Side-chain replacements in a minibinder against a bacterial polyketide cyclase family protein

The site on this target, a bacterial protein of the polyketide cyclase / dehydrase and lipid transport family, places leucine, isoleucine and methionine side chains among lysines and arginines. A binder therefore meets nonpolar surface and positive charge side by side. The starting design is a 67-residue minibinder with three helices. All structures and binding effects described here are computed, not measured.

Target sequence: MNGKLQWKASSVINASLEDVWEATQDISLIPGFHPVVANVEFLSGQKKRAPGVEYQCIVAEGPQKGSCVEKVIENIPYEKTSTLSVSDTWGLSKMLKDFVTETTFEKISEDRTVLIFTGYYEPKSKILNALILRRKMKKRGMDVILGIKKMLENK

Starting design: DDDDEEDEAEDLRLFNLFVKLIRDGGVSDDEIEMIYFLLQDTDLSPRQKRIIAAIAPVLEEVEAAQS

Modelled complex:
Amino acid sequence: MNGKLQWKASSVINASLEDVWEATQDISLIPGFHPVVANVEFLSGQKKRAPGVEYQCIVAEGPQKGSCVEKVIENIPYEKTSTLSVSDTWGLSKMLKDFVTETTFEKISEDRTVLIFTGYYEPKSKILNALILRRKMKKRGMDVILGIKKMLENK
Amino acid sequence: DDDDEEDEAEDLRLFNLFVKLIRDGGVSDDEIEMIYFLLQDTDLSPRQKRIIAAIAPVLEEVEAAQS
Repeated sequence: MNGKLQWKASSVINASLEDVWEATQDISLIPGFHPVVANVEFLSGQKKRAPGVEYQCIVAEGPQKGSCVEKVIENIPYEKTSTLSVSDTWGLSKMLKDFVTETTFEKISEDRTVLIFTGYYEPKSKILNALILRRKMKKRGMDVILGIKKMLENK
Repeated sequence: DDDDEEDEAEDLRLFNLFVKLIRDGGVSDDEIEMIYFLLQDTDLSPRQKRIIAAIAPVLEEVEAAQS
């Protein structure tokens, strides 16, 4: 069950829909574009997203060192991929629950694609969510999008 | 797109509402835990750090008076 829609982040990426889609599908690429994930463990033994696949993202350094386990819920080629945060040690579960990130795409042209992240969760505090948490979580989503953009546009 | 732009008047209203909630004893244990986590969170903007830093003393004052 998904929480309430909280934020949406997007950017135009100067790459084809196929290239953008493939960048979101290979779990092993996450450390190369994610601002804080240093490593990924493939808990289901699969490097490509499919419903039910679980993986662990590891933040190896800094004051928020820890991990989270994510599970792929939906994976519809060129349309949507979504993940549920199953558990974590780095602090997410102290602020919210039922966190789902949904990834969607809008084809602009053969070499330009909008990458869209949508965050759903139930916050532990509505007031702190409006003051701090929603904006914090949106910024993280935007930083990941920009990491993917940088990776794809520097090919 | 500025859909995440800060609204200072609304932020001040929400801040004052939350301070009142703390003083009225209306914050939950989950909200208290969230406050202490955010106080230590290094992934906050300078403005967000100022907001949480202003909230924490109010909570500590109320907790001290109730112990």

Each round modifies the reference, the best design so far, and is compared with it. Residues belong to the binder unless marked as the target's.

Round 1 examines I55->E, which is predicted to reduce binding sharply. I55, in helix 3, only grazes target L128, yet the glutamate variant cannot be placed reliably on the target. The likely cost is a charge in nonpolar surroundings. The starting design remains the reference.

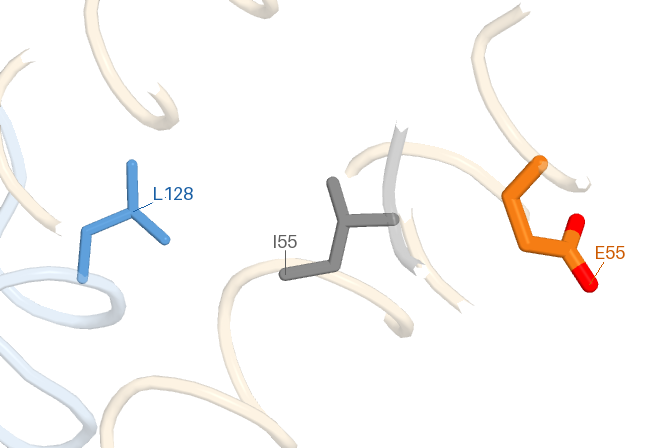
I55->E near target L128, with the variant laid onto the earlier pose, the old side chain gray, the new one orange and the target blue. In every panel, a dashed line is a polar contact in that particular model; a bond that most other predictions lack is treated as absent in the text.

In round 2, the computed effect of F37->I is favorable for binding. Both side chains reach from helix 2 to target G91, K94 and M95, and L44 gains a contact with target K136. With the partners of position 37 unchanged, the smaller branched residue may simply fit them better. This variant becomes the reference.

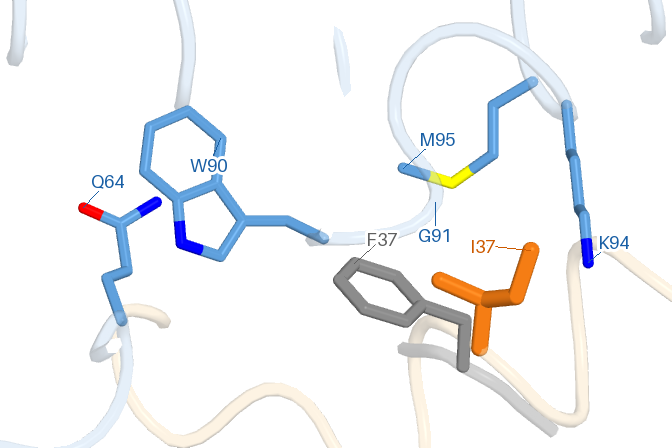
F37->I with target Q64, W90, G91, K94 and M95.

In round 3, D11->E/F15->H/D30->E/I52->F is expected to make a far looser binder. In the reference, D11 lies against target L131 and pairs with target R135, F15 brushes target L131, D30 meets target K124 and I52 meets target I132. The variant yields no dependable bound structure, so the loss cannot be traced to one replacement, and the set is dropped.

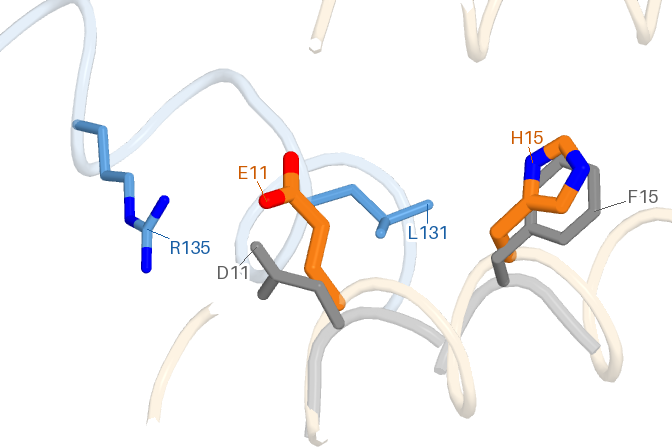
D11->E and F15->H with target L131 and R135.

The I37->K/L39->A/P46->K/P57->E form of round 4 is predicted to perform far worse than the reference. K37 keeps target M95 but loses target G91 and K94, while the other three positions have no lasting target contact before or after. Repulsion from target K94 is plausible, although the accompanying replacements could also disturb the binder's fold. None is kept.

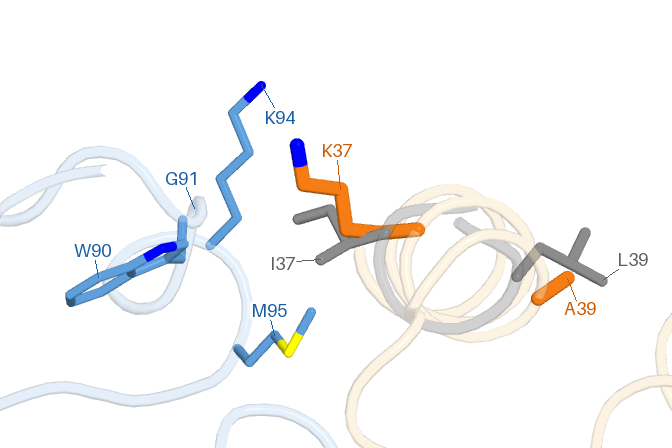
I37->K and L39->A with target W90, G91, K94 and M95.

Round 5 tests F18->Y, and the prediction is reduced binding. The ring, in helix 1, still rests on target I127 and L128, but other contacts shift, with M34 losing target L133 and I52 losing target I132. The added hydroxyl may be poorly accommodated beside these nonpolar residues. F18 stays.

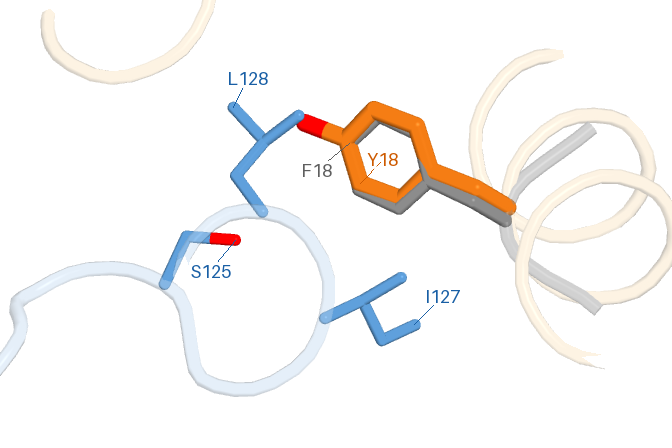
F18->Y with target S125, I127 and L128.

In round 6, the modelled effect of L38->A is strongly unfavorable. L38 extends from helix 2 to target M95 and I132, whereas alanine holds neither. Shortening the side chain probably leaves a gap in the nonpolar interface, which a new contact between I35 and target L128 does not make up for. Leucine is retained.

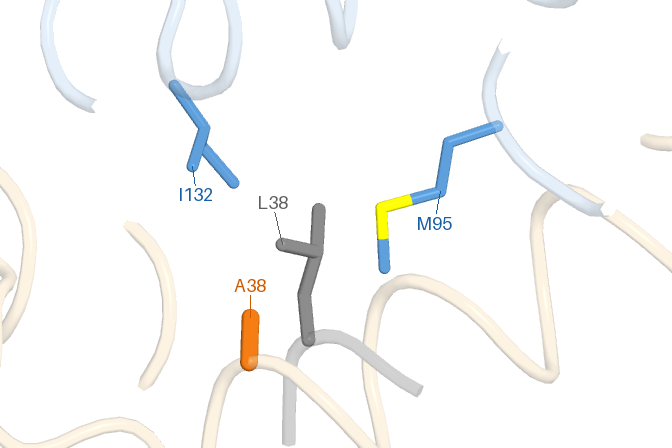
L38->A with target M95 and I132.

In round 7, Q48->L is expected to make the binder neither tighter nor looser. Q48, in helix 3, touches target I132, and leucine extends this to target R135 and K136. The wider contact brings no evident benefit, perhaps because those flexible, charged side chains offer little burial. The reference stands.

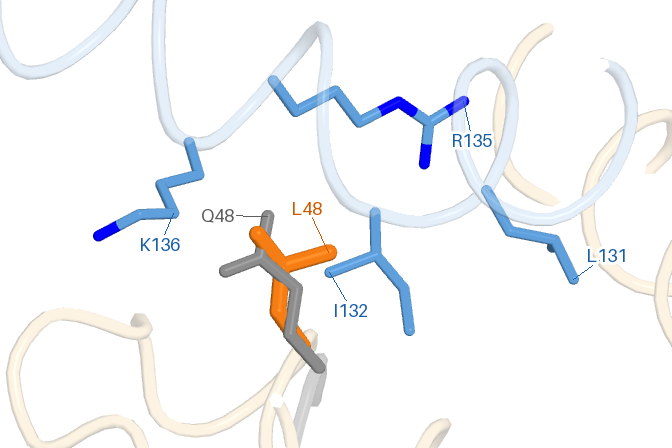
Q48->L with target L131, I132, R135 and K136.

The D30->Y form of round 8 is computed to perform worse than the reference. Either residue, in helix 2, lies against target K124, but with tyrosine M34 loses target L133. A bulky ring may sit awkwardly here and disturb the neighboring packing. The replacement is discarded.

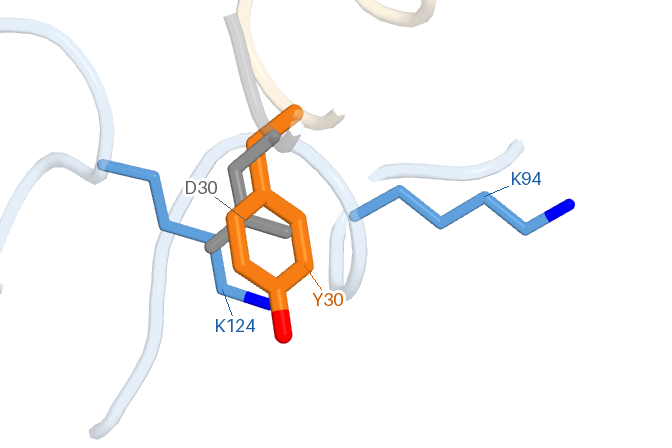
D30->Y with target K94 and K124.

Round 9 examines D30->E, which is predicted to leave binding about the same. Glutamate keeps the contact with target K124 and adds a salt bridge to it. Ion pairs exposed to water often yield little net energy, which may apply here. D30 is kept, and the result suggests that this replacement alone does not account for round 3.

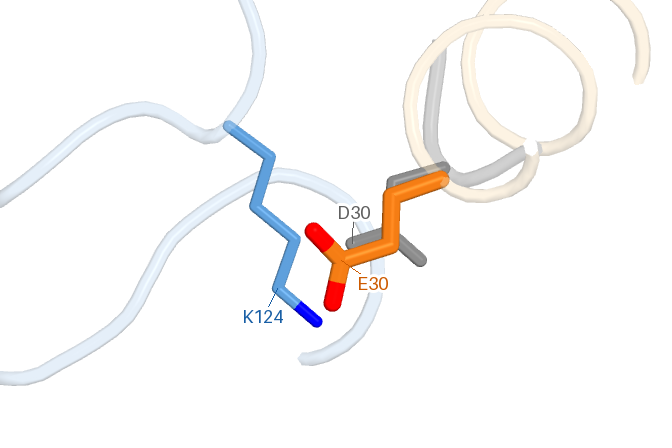
D30->E with target K124.

In round 10, the calculated effect of I35->R is strongly unfavorable. Both residues, in helix 2, make only marginal contact with target L128, so the contacts do not explain the result. One possibility is that a long, charged side chain disrupts the binder's own packing. The reference is unchanged.

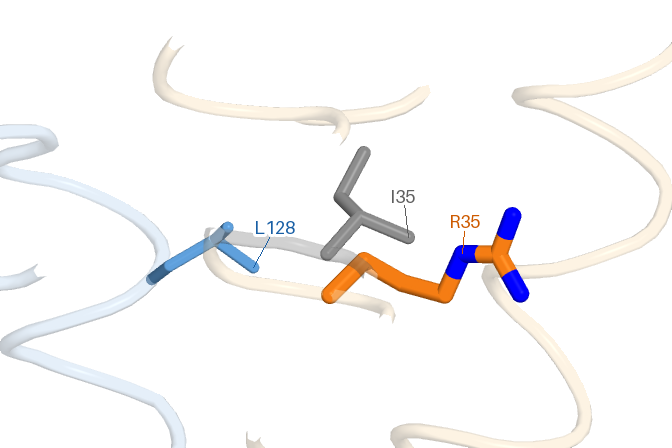
I35->R with target L128.

In round 11, E31->D/I35->F/I37->V/T42->P is expected to give a tighter binder. D31 preserves the hydrogen bond to target S125, F35 still only skims target L128, and the loop residue P42 meets target P63 as threonine does. V37 keeps target K94 and M95 but gives up target G91.

Elsewhere, M34 gains target N129, L38 gains target L128 and D43 settles against target K136, while E33 loses a salt bridge to target K94 and I52 leaves target I132. Helix 2 and the following loop may seat better overall, although no single replacement can take the credit. All four are carried into the new reference.

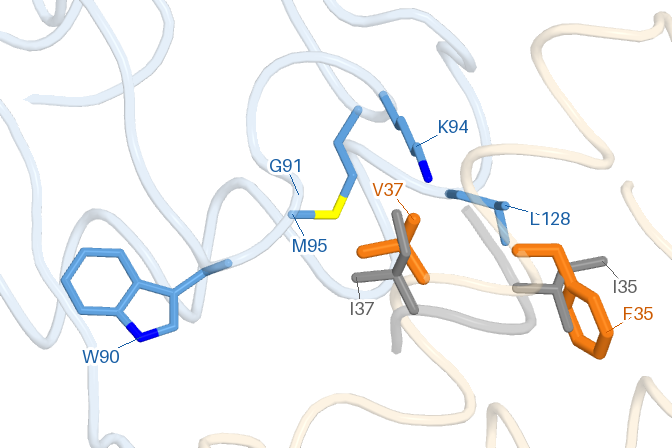
I37->V and I35->F with target W90, G91, K94, M95 and L128.

The L17->R form of round 12 is predicted to perform on a par with the reference. Arginine, like leucine, reaches from helix 1 to target I127. Its aliphatic stem can presumably supply the contact while the charged tip stays in water. L17 is retained.

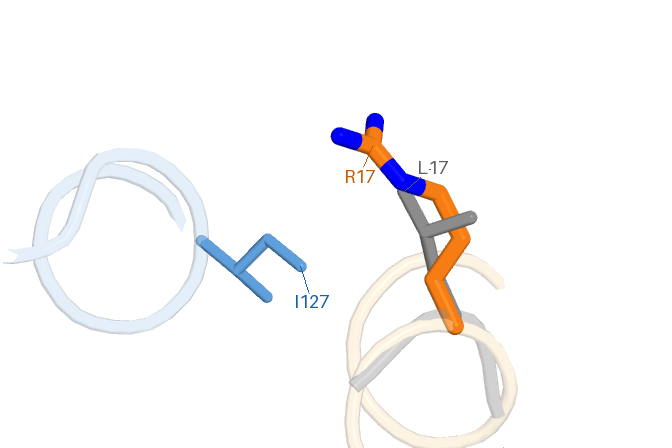
L17->R with target I127.

Round 13 tests L12->P, and the prediction is greatly reduced binding. L12 has no persistent target contact, yet the variant gives no trustworthy placement. Proline lacks the backbone NH needed for helical hydrogen bonding and probably distorts helix 1, which carries D11, L14 and F18. The variant is set aside.

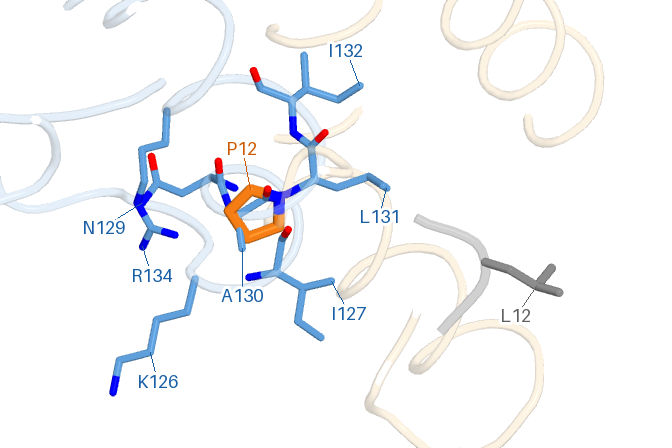
L12->P, laid onto the earlier pose, with target residues including I127, A130 and L131.

In round 14, the computed effect of E5->D/F15->Y/F18->I/V37->M is strongly unfavorable. D5 loses the backbone hydrogen bond that the loop residue E5 makes to target R135, and Y15 loses a faint contact with target L131. I18 keeps target I127 but trades target L128 for L131, while M37 regains target G91. D11, L14 and L17 also lose contacts, suggesting a displaced helix 1, though the cause is not isolated. The reference stands.

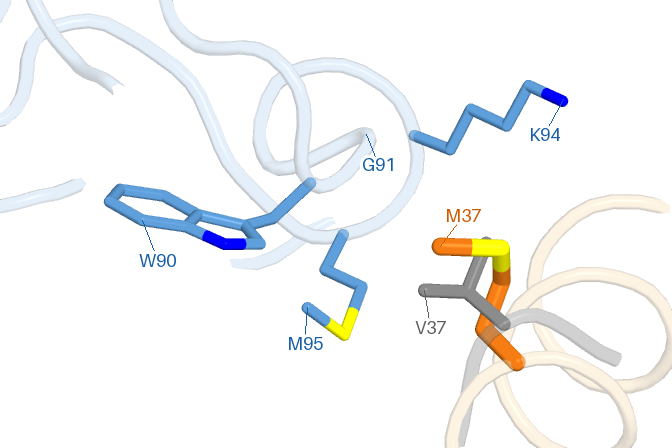
V37->M with target W90, G91, K94 and M95.

In round 15, E6->S/D7->R/E33->K/I55->L is expected to leave the binder about as tight as the reference. In the opening loop, S6 loses a slight contact with target R135, and R7 lies against that residue despite their like charges. K33 largely withdraws from target K94, and L55 grazes target L128 and L131 as isoleucine does. These effects may be small or may cancel. The set is not adopted.

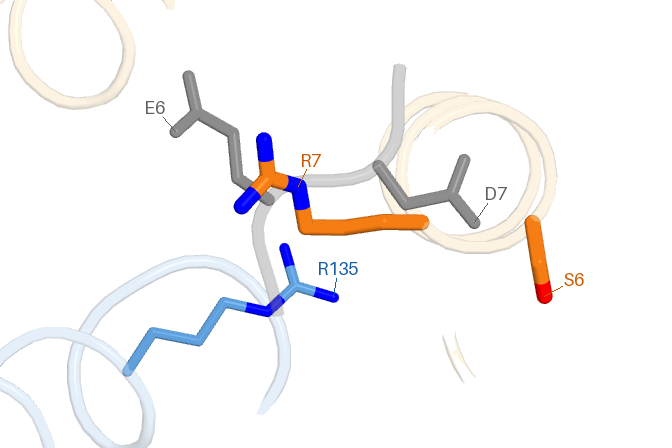
D7->R and E6->S with target R135.

The L44->F form of round 16 is modelled to perform far worse than the reference. This loop position still touches target I132 and K136, but Q48 and I51 both lose target I132, and M34 loses target N129. The larger, rigid ring appears to crowd its neighbors off the target. L44 stays.

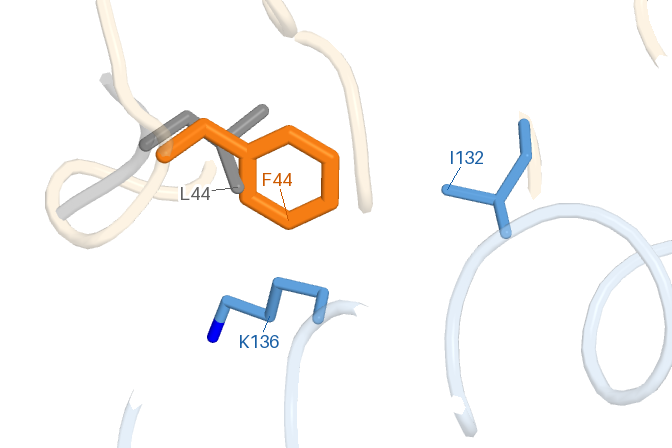
L44->F with target I132 and K136, the old binder laid onto the new pose.

Round 17 examines E8->L, which is predicted to have no appreciable effect on binding. Neither residue at this helix 1 position engages the target steadily, so the added nonpolar surface apparently finds no partner. The reference is kept.

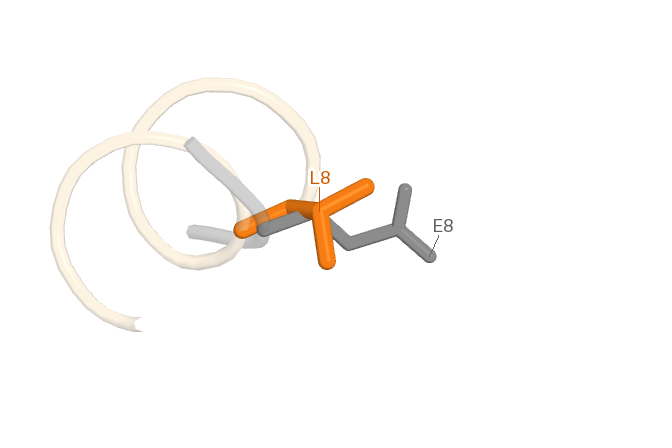
E8->L, with no target residue close enough to be drawn.

In round 18, the calculated effect of D30->S is neutral. Serine maintains the contact with target K124 without a negative charge. Together with the glutamate result, this suggests that tyrosine's penalty comes from bulk more than from lost charge. D30 remains in place.

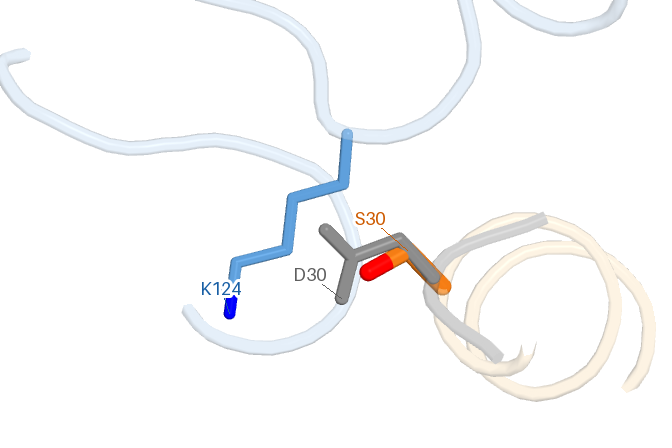
D30->S with target K124.

In round 19, L14->V/F15->L/F18->G/E33->T is expected to make a much looser binder. V14 keeps target A130 and L131, L15 engages target L131 more fully, and T33 keeps target K94. G18, however, loses target L128 and scarcely reaches target I127, and D11, L17 and L44 also lose contacts. Exchanging a large ring for helix-weakening glycine is a plausible cause, but it is not tested alone. The set is dropped.

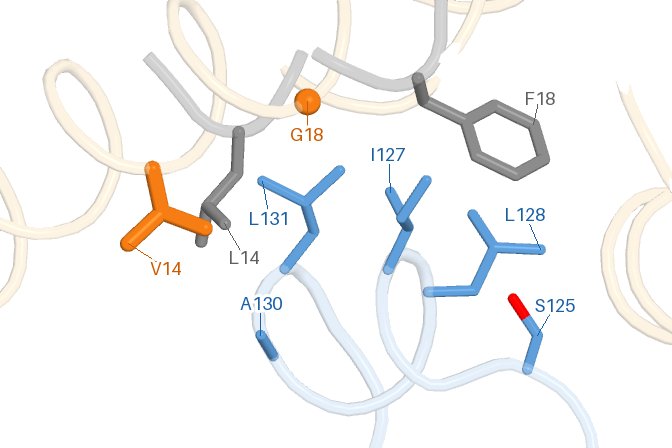
L14->V and F18->G with target S125, I127, L128, A130 and L131.

The best design overall is the round 11 variant, which differs from the start by E31->D/I35->F/F37->V/T42->P. It is predicted to bind better than the starting design, and its interface is modelled with confidence.

Final design: DDDDEEDEAEDLRLFNLFVKLIRDGGVSDDDIEMFYVLLQDPDLSPRQKRIIAAIAPVLEEVEAAQS

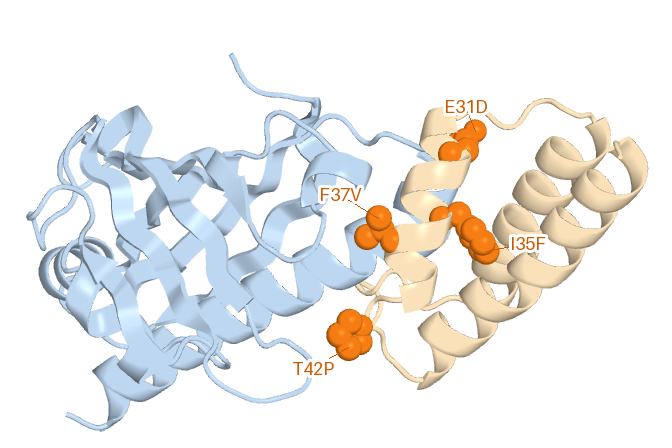
The final complex, with the target pale blue, the binder pale orange and the side chains that differ from the start as orange spheres.

The predictions favor a binder that covers target M95, I127, L128, L131 and I132 with nonpolar side chains of closely matched size. L14, F18, M34, L38, L44 and I51 supply much of this surface. Single replacements support phenylalanine over tyrosine at position 18, leucine over alanine at 38 and leucine over phenylalanine at 44. Position 37 favors a compact branched residue, with isoleucine supported on its own and valine as part of a set.

Around this center, the favored design pairs D11, D41 and D43 with target R135, K136 and R140, respectively, and D31 hydrogen bonds to target S125, although none of these interactions is tested in isolation. The edge allows more choice: position 30 accepts aspartate, glutamate or serine, 17 accepts arginine and 48 accepts leucine, with no predicted gain from the extra contacts. The predictions argue against an aromatic ring at 30, proline within helix 1, and charged residues such as arginine at 35 or glutamate at 55. Those two positions are best kept nonpolar even though they hardly reach the target.